Side-chain choices in a nanobody against an Arabidopsis pectinesterase inhibitor domain-containing protein

The target, a pectinesterase inhibitor domain-containing protein from Arabidopsis: MQGLVNMVYQQTERLGYNNLEMFKGLDRTENYSKLKKYYRSCVKEYELSNKAIEEAKGFASSKAYRSASEAASRAFGSVFVCEAYLEGSKTPGYVTTRNWWFERMCDIDKIFTDLLISTKF

The starting binder, a nanobody (VHH) of 121 residues: ELQLVESGGGLVQAGGSLTVSCAASGSTSNVFIMGWSRQAPGKERELVAEITLHGITNYADTVKGRFTISRDNAKNTLYLQMNSLKPEDTAMYYCAALRYDFDIRERYYYWGQGTQVTVSG

Computed backbone of the complex, before any changes:
């Protein structure tokens, strides 16, 4: 179980960095001020989310599973906020799909971390 | 179920200040975004300000620099400090929240009934 938790956190971390670079690129190239503002906000949220995932991975590695679960929830919350910014805008489908997958990975990290809380004896 | 109750509305002279509050009760975990919207007679509801669970804020251009949103996560209470009020700030002010339930993986939007702010002058 611990090895699996480490692997899912590593995968989430990689996807978070890739998506952060995607949003930075979108912010640089977008010309419409309202959508550009949303991409810039998502850059900020991904920076927070990636930091929270790094913290969660560190907590999980040291078996601080309650702290890891809280950090994973924060990571989820940041990307969930990004999703809310993009809601109702004309965002390319690949952007919303990649954001959705990262959100799911944050949720998976929390699920596996919470299982280790319940089985700790 | 999450319930939102606004308070603190009233009549104030132009140039004055007023603080409105929103008390959240019930299912208050994982409320990732809270915010204020307003609706003047004959106008569409517009976003005024929002704040994330982590304290990141966003303001409508029309209130930026005059209004300050804050939240007390321990008391589950949202505040909007309104300074330098203008007659065009007259509206019904609604509290809103976006919550996520990790057990059933559902998002929920919540609205209060509103509190009236009237700026004379």
């Amino acid at each position: 179980m611990q090895g699996l938790v480490n692997m899912v956190y590593q995968q989430t971390e990689r996807l978070g960095y890739n998506n952060l670079e995607m949003f930075k690129g979108l912010d640089r190239t977008e010309n419409y001020s309202k959508l550009k503002k949303y991409y810039r906000s998502c850059v900020k949220e991904y920076e927070l989310s990636n930091k929270a995932i790094e913290e969660a991975k560190g907590f999980a590695s040291s078996k601080a599973y309650r702290s890891a679960s809280e950090a994973a929830s924060r990571a989820f919350g940041s990307v969930f906020v990004c999703e809310a910014y993009l809601e109702g805008s004309k965002t390319p489908g690949y952007v919303t799909t990649r954001n959705w997958w990262f959100e799911r990975m944050c949720d998976i990290d929390k699920i596996f971390t919470d299982l280790l809380i319940s089985t700790k004896f | 179920e999450l319930q939102l109750v606004e308070s603190g509305g009233g009549l104030v002279q132009a140039g004055g200040s007023l603080t409105v509050s929103c008390a959240a009760s019930g299912s208050t975990s994982n409320v990732f975004i809270m915010g204020w919207s307003r609706q003047a007679p004959g106008k569409e509801r517009e976003l005024v300000a929002e704040i994330t669970l982590h304290g990141i804020t966003n303001y409508a251009d029309t209130v930026k620099g005059r209004f300050t949103i804050s939240r007390d996560n321990a008391k589950n209470t949202l505040y909007l400090q309104m300074n330098s009020l203008k007659p065009e700030d007259t509206a019904m002010y609604y509290c809103a929240a976006l919550r996520y339930d990790f057990d059933i993986r559902e998002r929920y939007y919540y609205w209060g009934q509103g509190t009236q702010v009237t700026v004379s002058g």

The site lies on the target's helices. At its center is a nonpolar patch of Phe76, Gly77, Phe80 and Val81, covered by the binder's Phe32 and Ile33 from CDR1 and Leu98 and Tyr100 from CDR3. To one side, CDR2 meets target Leu48, Arg74 and Val81. Further along CDR3, Phe102 reaches target Ser73 and Lys110, Arg105 forms a salt bridge with target Asp107, and Arg107 pairs with target Glu83 and Glu87.

All structures and binding outcomes here come from prediction, and none has been measured. Residues are numbered sequentially along each chain, without an antibody numbering scheme. Each round makes a mutation in the baseline, the best binder so far, and is judged against it.

Round 1 makes L98P in CDR3, where the leucine rests against target Phe80. Predicted affinity falls sharply, and Leu98 stays. The variant cannot be placed reliably on the target. Proline probably gives up the leucine's reach toward the aromatic ring, and it may also distort the backbone at the base of the loop.

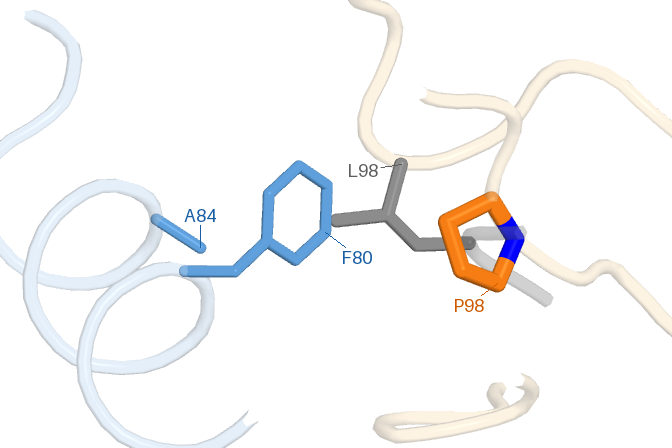
L98P beside target Phe80 and Ala84, with the old side chain in gray, the new one in orange and target residues in blue. In every panel, a dashed line is a polar contact in that particular model; only those that persist from model to model count as bonds in the text.

Round 2 tries F102V, replacing a CDR3 ring that touches target Ser73, Phe76, Asp107 and Lys110. Predicted affinity is about the same, so the baseline keeps Phe102. Valine touches only target Phe76, and the binder sits in a different pose. That rearrangement may offset the lost packing, so the result says little about whether valine suits the original pose.

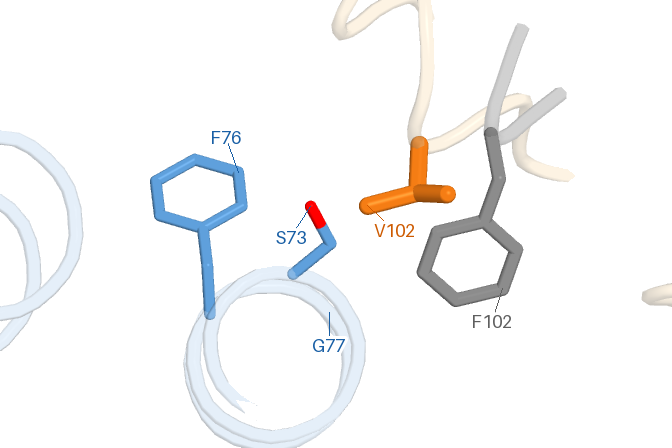
F102V with target Ser73, Phe76 and Gly77, the old binder laid onto the new pose.

In round 3, Y100G changes the CDR3 tyrosine that lies against target Phe76 and Phe80. The mutation is expected to hurt and is dropped. No dependable model of the complex emerges. Glycine has no side chain to cover the two rings and makes the loop more flexible, either of which could account for the loss.

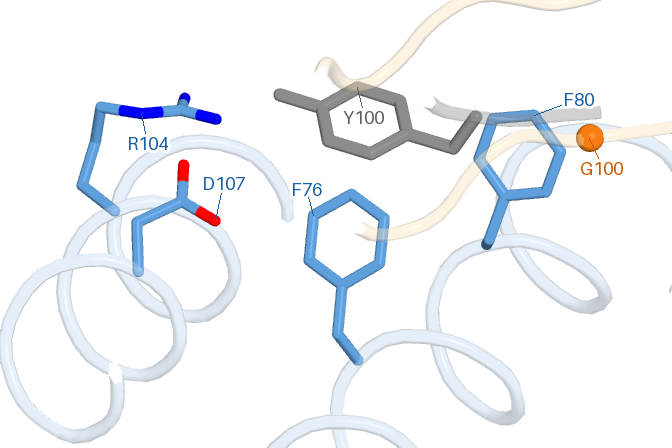
Y100G with target Phe76, Phe80, Arg104 and Asp107.

Round 4 tests R105Y. This CDR3 arginine contacts target Ile111 and pairs with target Asp107, but also sits near the like charge of target Arg104. Predicted affinity decreases, and the arginine is retained. The variant's position on the target is uncertain. A neutral tyrosine would remove both the repulsion and the salt bridge, and the bridge seems to matter more.

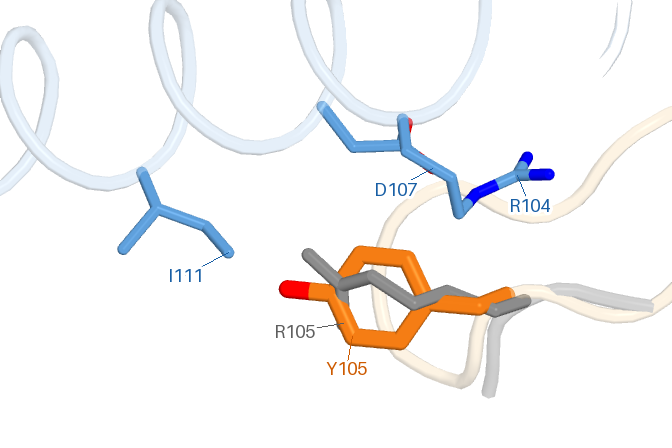
R105Y with target Arg104, Asp107 and Ile111.

Round 5 moves to CDR2 with H54N, where histidine leans on target Arg74. Predicted affinity rises substantially, and Asn54 enters the baseline. The asparagine lies against target Leu48 and hydrogen-bonds to target Ser78. Nearby, binder Ile56 gains contact with target Glu45, and binder Asn58 forms hydrogen bonds to target Ser41 and Tyr85, while binder Phe32 loses touch with target Phe76. Removing the bulky ring beside Arg74 plausibly lets the whole of CDR2 settle against the helices.

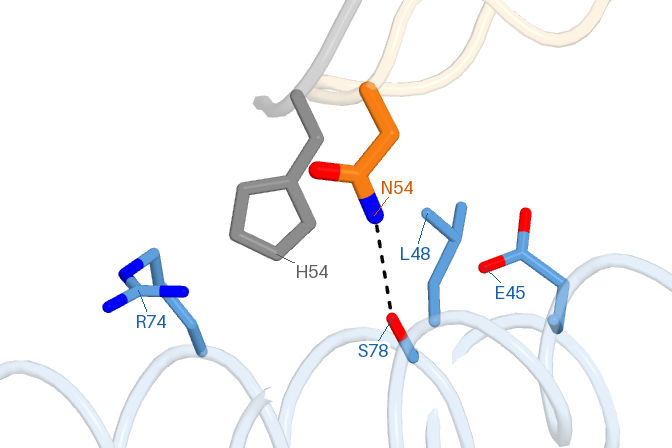
H54N with target Glu45, Leu48, Arg74 and Ser78.

Round 6 makes F32Y, adding a hydroxyl to the CDR1 ring that covers target Gly77 and Phe80. Predicted affinity is lower, and Phe32 remains. Tyrosine keeps those contacts, adds target Phe76 and hydrogen-bonds to the backbone of target Ser73, but binder Asn58 loses its bonds to target Ser41 and Tyr85. Making room for the hydroxyl may shift the binder enough that a local gain costs more elsewhere.

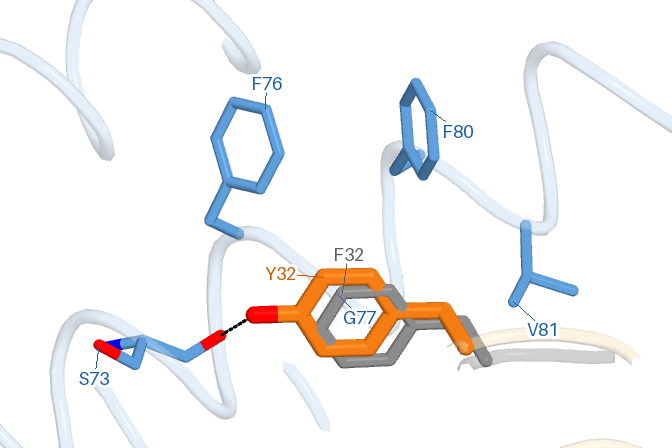
F32Y with target Ser73, Phe76, Gly77, Phe80 and Val81.

In round 7, I33L alters the neighboring CDR1 residue, which touches target Val81. Predicted affinity increases, and Leu33 is carried forward with Asn54. Leucine touches the same valine, so the contacts do not explain the gain. Moving the branch one carbon away from the backbone may simply give a more comfortable fit.

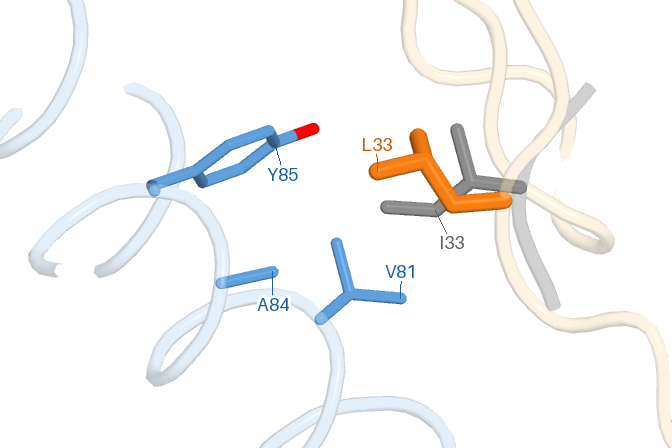
I33L with target Val81, Ala84 and Tyr85.

Round 8 tries F32V at the ring lying over target Gly77 and Phe80. This is expected to hurt badly, and the baseline is unchanged. The prediction yields no trustworthy bound arrangement. A glycine leaves an open spot on a helix that a broad ring can cover, and valine is probably too short to do so.

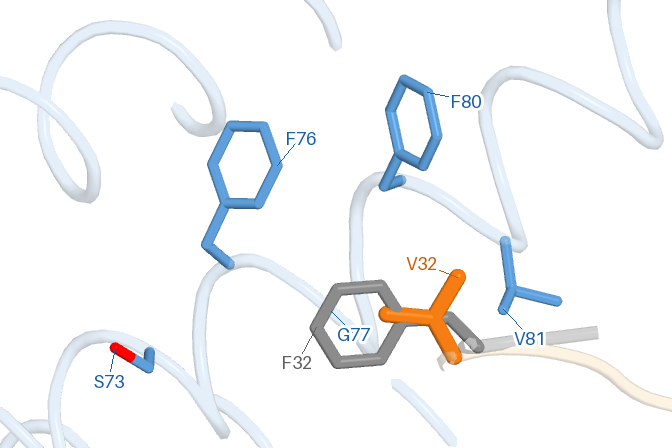
F32V with target Ser73, Phe76, Gly77, Phe80 and Val81.

Round 9 introduces Y100R, replacing the tyrosine beside target Phe76 and Phe80. Predicted affinity is much lower, so Tyr100 stays. The variant has no well-defined pose. Arginine is long, but it brings a charge to a nonpolar surface. Taken with the glycine result, this suggests that the position needs aromatic packing and that length is no substitute.

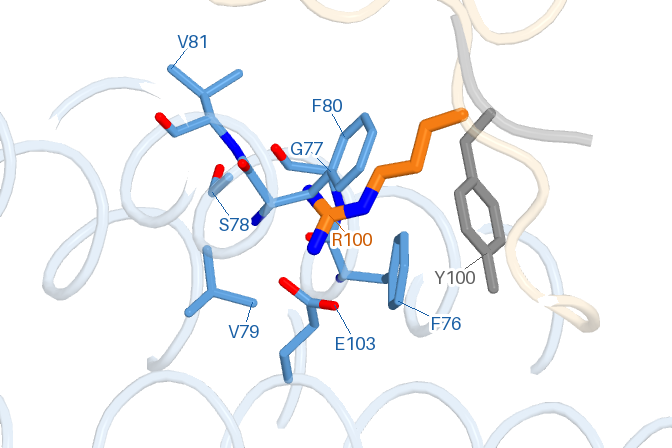
Y100R laid onto the earlier design's pose, with target residues including Phe76, Gly77, Phe80 and Glu103.

Round 10 tests N54E, where asparagine contacts target Leu48 and hydrogen-bonds to target Ser78. Predicted affinity holds roughly steady, and Asn54 is kept. Glutamate still meets Leu48, but lacks the bond to Ser78 and puts a negative charge near target Glu45. Such tolerance suggests that the gain in round 5 owes more to losing histidine than to that particular hydrogen bond.

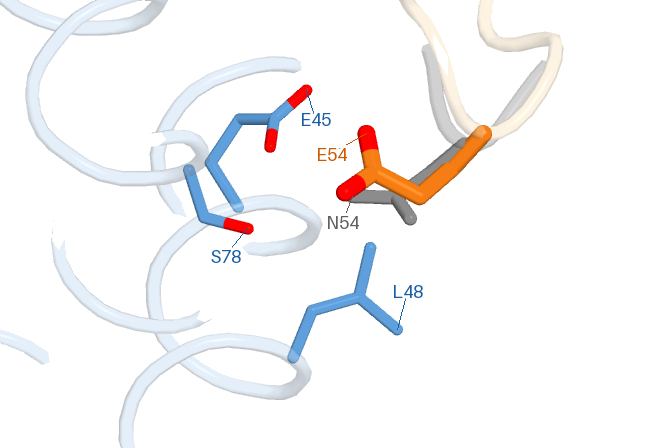
N54E with target Glu45, Leu48 and Ser78.

In round 11, L98N replaces the leucine against target Phe80 with an amide of similar size. Predicted affinity decreases steeply, and the mutation is set aside. No reliable placement is found. Asparagine lacks proline's backbone constraint, so the two results together point to nonpolar contact with Phe80 as the leucine's likely contribution.

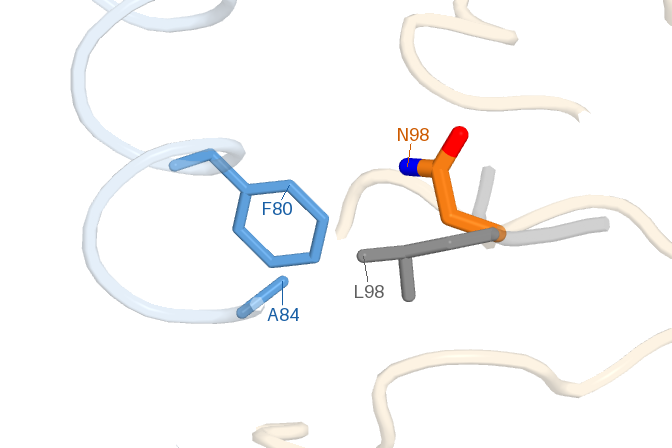
L98N with target Phe80 and Ala84.

Round 12 makes F32I, again at the ring over target Gly77 and Phe80. Predicted affinity falls far below the baseline, which keeps Phe32. The complex is too uncertain for contacts to be read. Isoleucine is larger than valine and strongly nonpolar, yet it also fares poorly, so the flat shape of phenylalanine appears to matter.

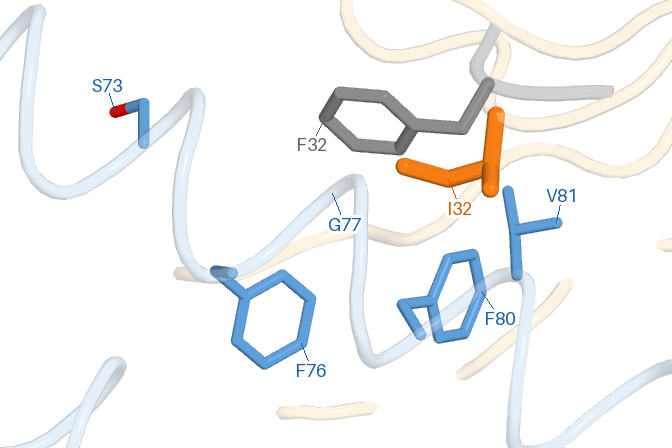
F32I laid onto the earlier design's pose, with target Ser73, Phe76, Gly77, Phe80 and Val81.

Round 13 tries F102L. In the current baseline, this phenylalanine touches target Ser73, Phe76 and Lys110. The result is a large decrease in predicted affinity, and Phe102 is retained. The variant does not settle into a credible pose. Leucine preserves the nonpolar character but probably cannot span the surface from the target's Phe76 ring to the carbon chain of Lys110.

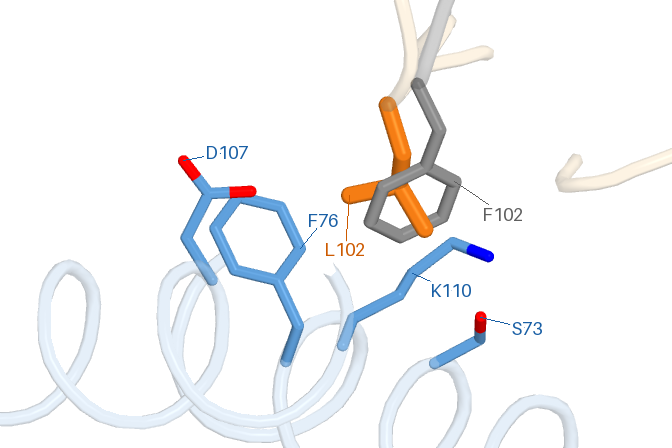
F102L with target Ser73, Phe76, Asp107 and Lys110.

In round 14, N54V puts a nonpolar side chain where asparagine meets target Leu48 and Ser78. Predicted affinity is essentially unchanged, and the baseline stands. Valine only grazes Leu48, and its side chain cannot form hydrogen bonds. As with glutamate, the bond to Ser78 looks dispensable.

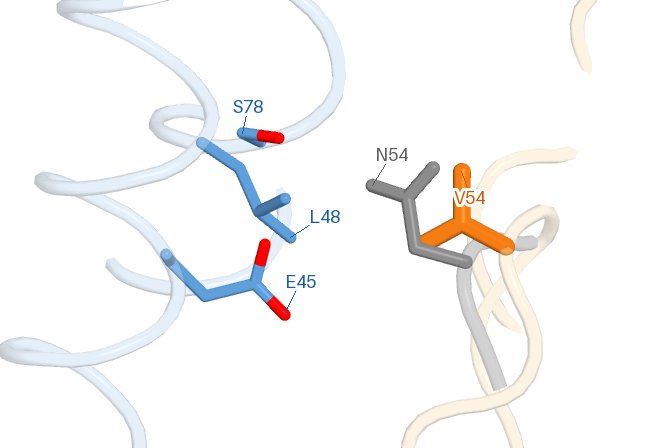
N54V with target Glu45, Leu48 and Ser78.

Round 15 repeats F102V, now in a baseline carrying H54N/I33L, where the ring contacts target Ser73, Phe76 and Lys110. Predicted affinity is far lower, so Phe102 stays. Unlike in round 2, no convincing alternative pose appears. The improved baseline may depend more on one arrangement that needs the ring, and a mutation that is neutral in one background need not be neutral in another.

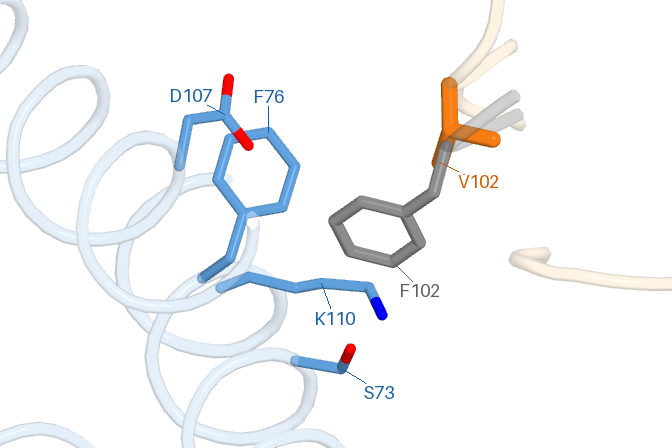
F102V with target Ser73, Phe76, Asp107 and Lys110.

Round 16 tests T52S, removing a methyl group from the CDR2 threonine that rests on target Val81. The mutation is expected to help, and it joins the baseline. Serine keeps the Val81 contact and hydrogen-bonds to target Glu45. Binder Asn54 also gains a bond to Glu45, although binder Asn58 loses its bond to target Tyr85. The smaller side chain probably lets the loop turn its hydrogen-bond donors toward the carboxylate.

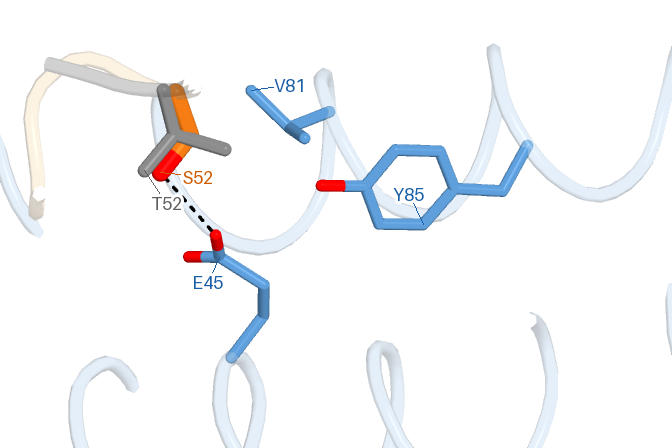
T52S with target Glu45, Val81 and Tyr85.

Round 17 makes F102R at the ring that meets target Ser73, Phe76 and Lys110. Predicted affinity falls heavily, and the mutation is not kept. Arginine retains only the Phe76 contact. Binder Arg105 also loses its packing against target Asp107 and Ile111 and comes close to target Arg104. An added positive charge near target Lys110 may displace this stretch of CDR3.

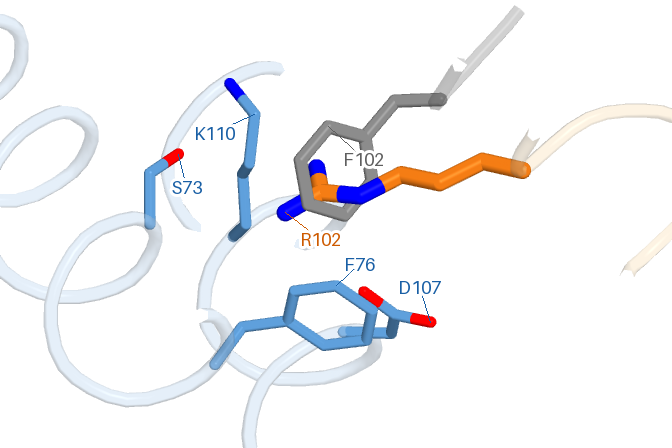
F102R with target Ser73, Phe76, Asp107 and Lys110, the old binder laid onto the new pose.

In round 18, F102I exchanges the same ring, in contact with target Ser73, Phe76 and Lys110, for a branched chain. Predicted affinity decreases greatly, leaving Phe102 in place. Isoleucine just brushes Lys110, and binder Arg105 no longer packs against target Asp107. The ring seems both to cover the target and to hold the nearby arginine in position.

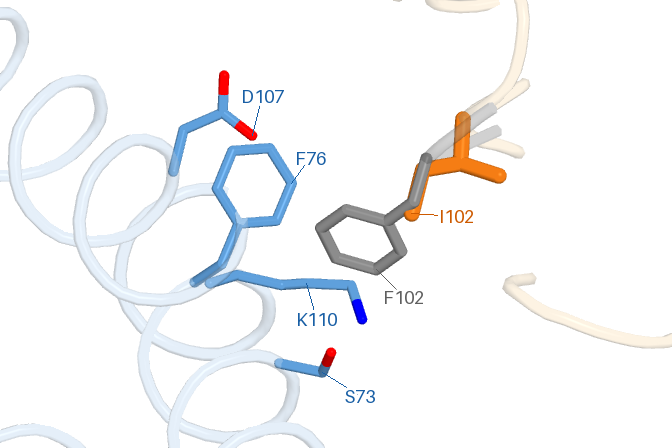
F102I with target Ser73, Phe76, Asp107 and Lys110.

The best design overall is the one from round 16, carrying I33L/T52S/H54N. Its predicted affinity is much higher than that of the start, and its interface is modelled with confidence.

Its sequence: ELQLVESGGGLVQAGGSLTVSCAASGSTSNVFLMGWSRQAPGKERELVAEISLNGITNYADTVKGRFTISRDNAKNTLYLQMNSLKPEDTAMYYCAALRYDFDIRERYYYWGQGTQVTVSG

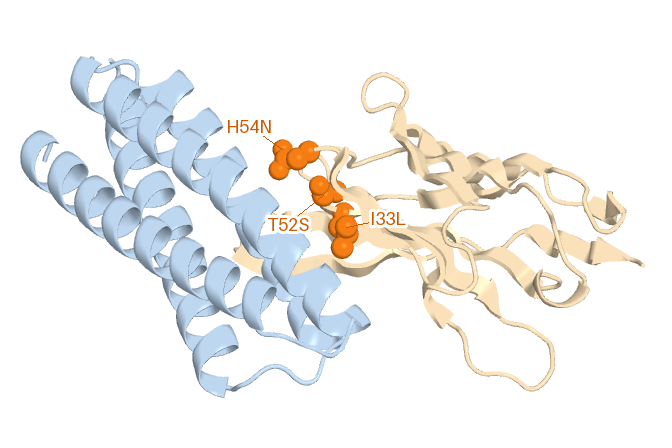
The final complex, with the target in pale blue, the binder in pale orange and the side chains of I33L/T52S/H54N as orange spheres.

The predictions favor a binder that covers the target's nonpolar patch with closely fitting side chains. That means phenylalanine at binder position 32 over target Gly77 and Phe80, leucine at 98 against Phe80, tyrosine at 100 against Phe76 and Phe80, and phenylalanine at 102 across Ser73, Phe76 and Lys110. At position 33, leucine suits target Val81 better than isoleucine does.

Around that patch they favor complementary polar groups. In CDR2, a small donor at 52 reaches target Glu45, while 54 accepts asparagine, glutamate or valine about equally. In CDR3, Arg105 pairs with target Asp107, and Arg107 with target Glu83 and Glu87. The final model also has binder Glu50 and Asn58 hydrogen-bonded to target Tyr38 and Ser41, respectively, and binder Asp61 paired with target Lys37, although these residues, like Arg107, are untested by mutation.

The predictions argue against histidine at 54, an added hydroxyl at 32 and trading the salt bridge at 105 for a tyrosine. They also disfavor proline or asparagine at 98, glycine at 100, a positive charge at 100 or 102 and, once CDR2 is well seated, aliphatic replacements for the rings at 32 and 102.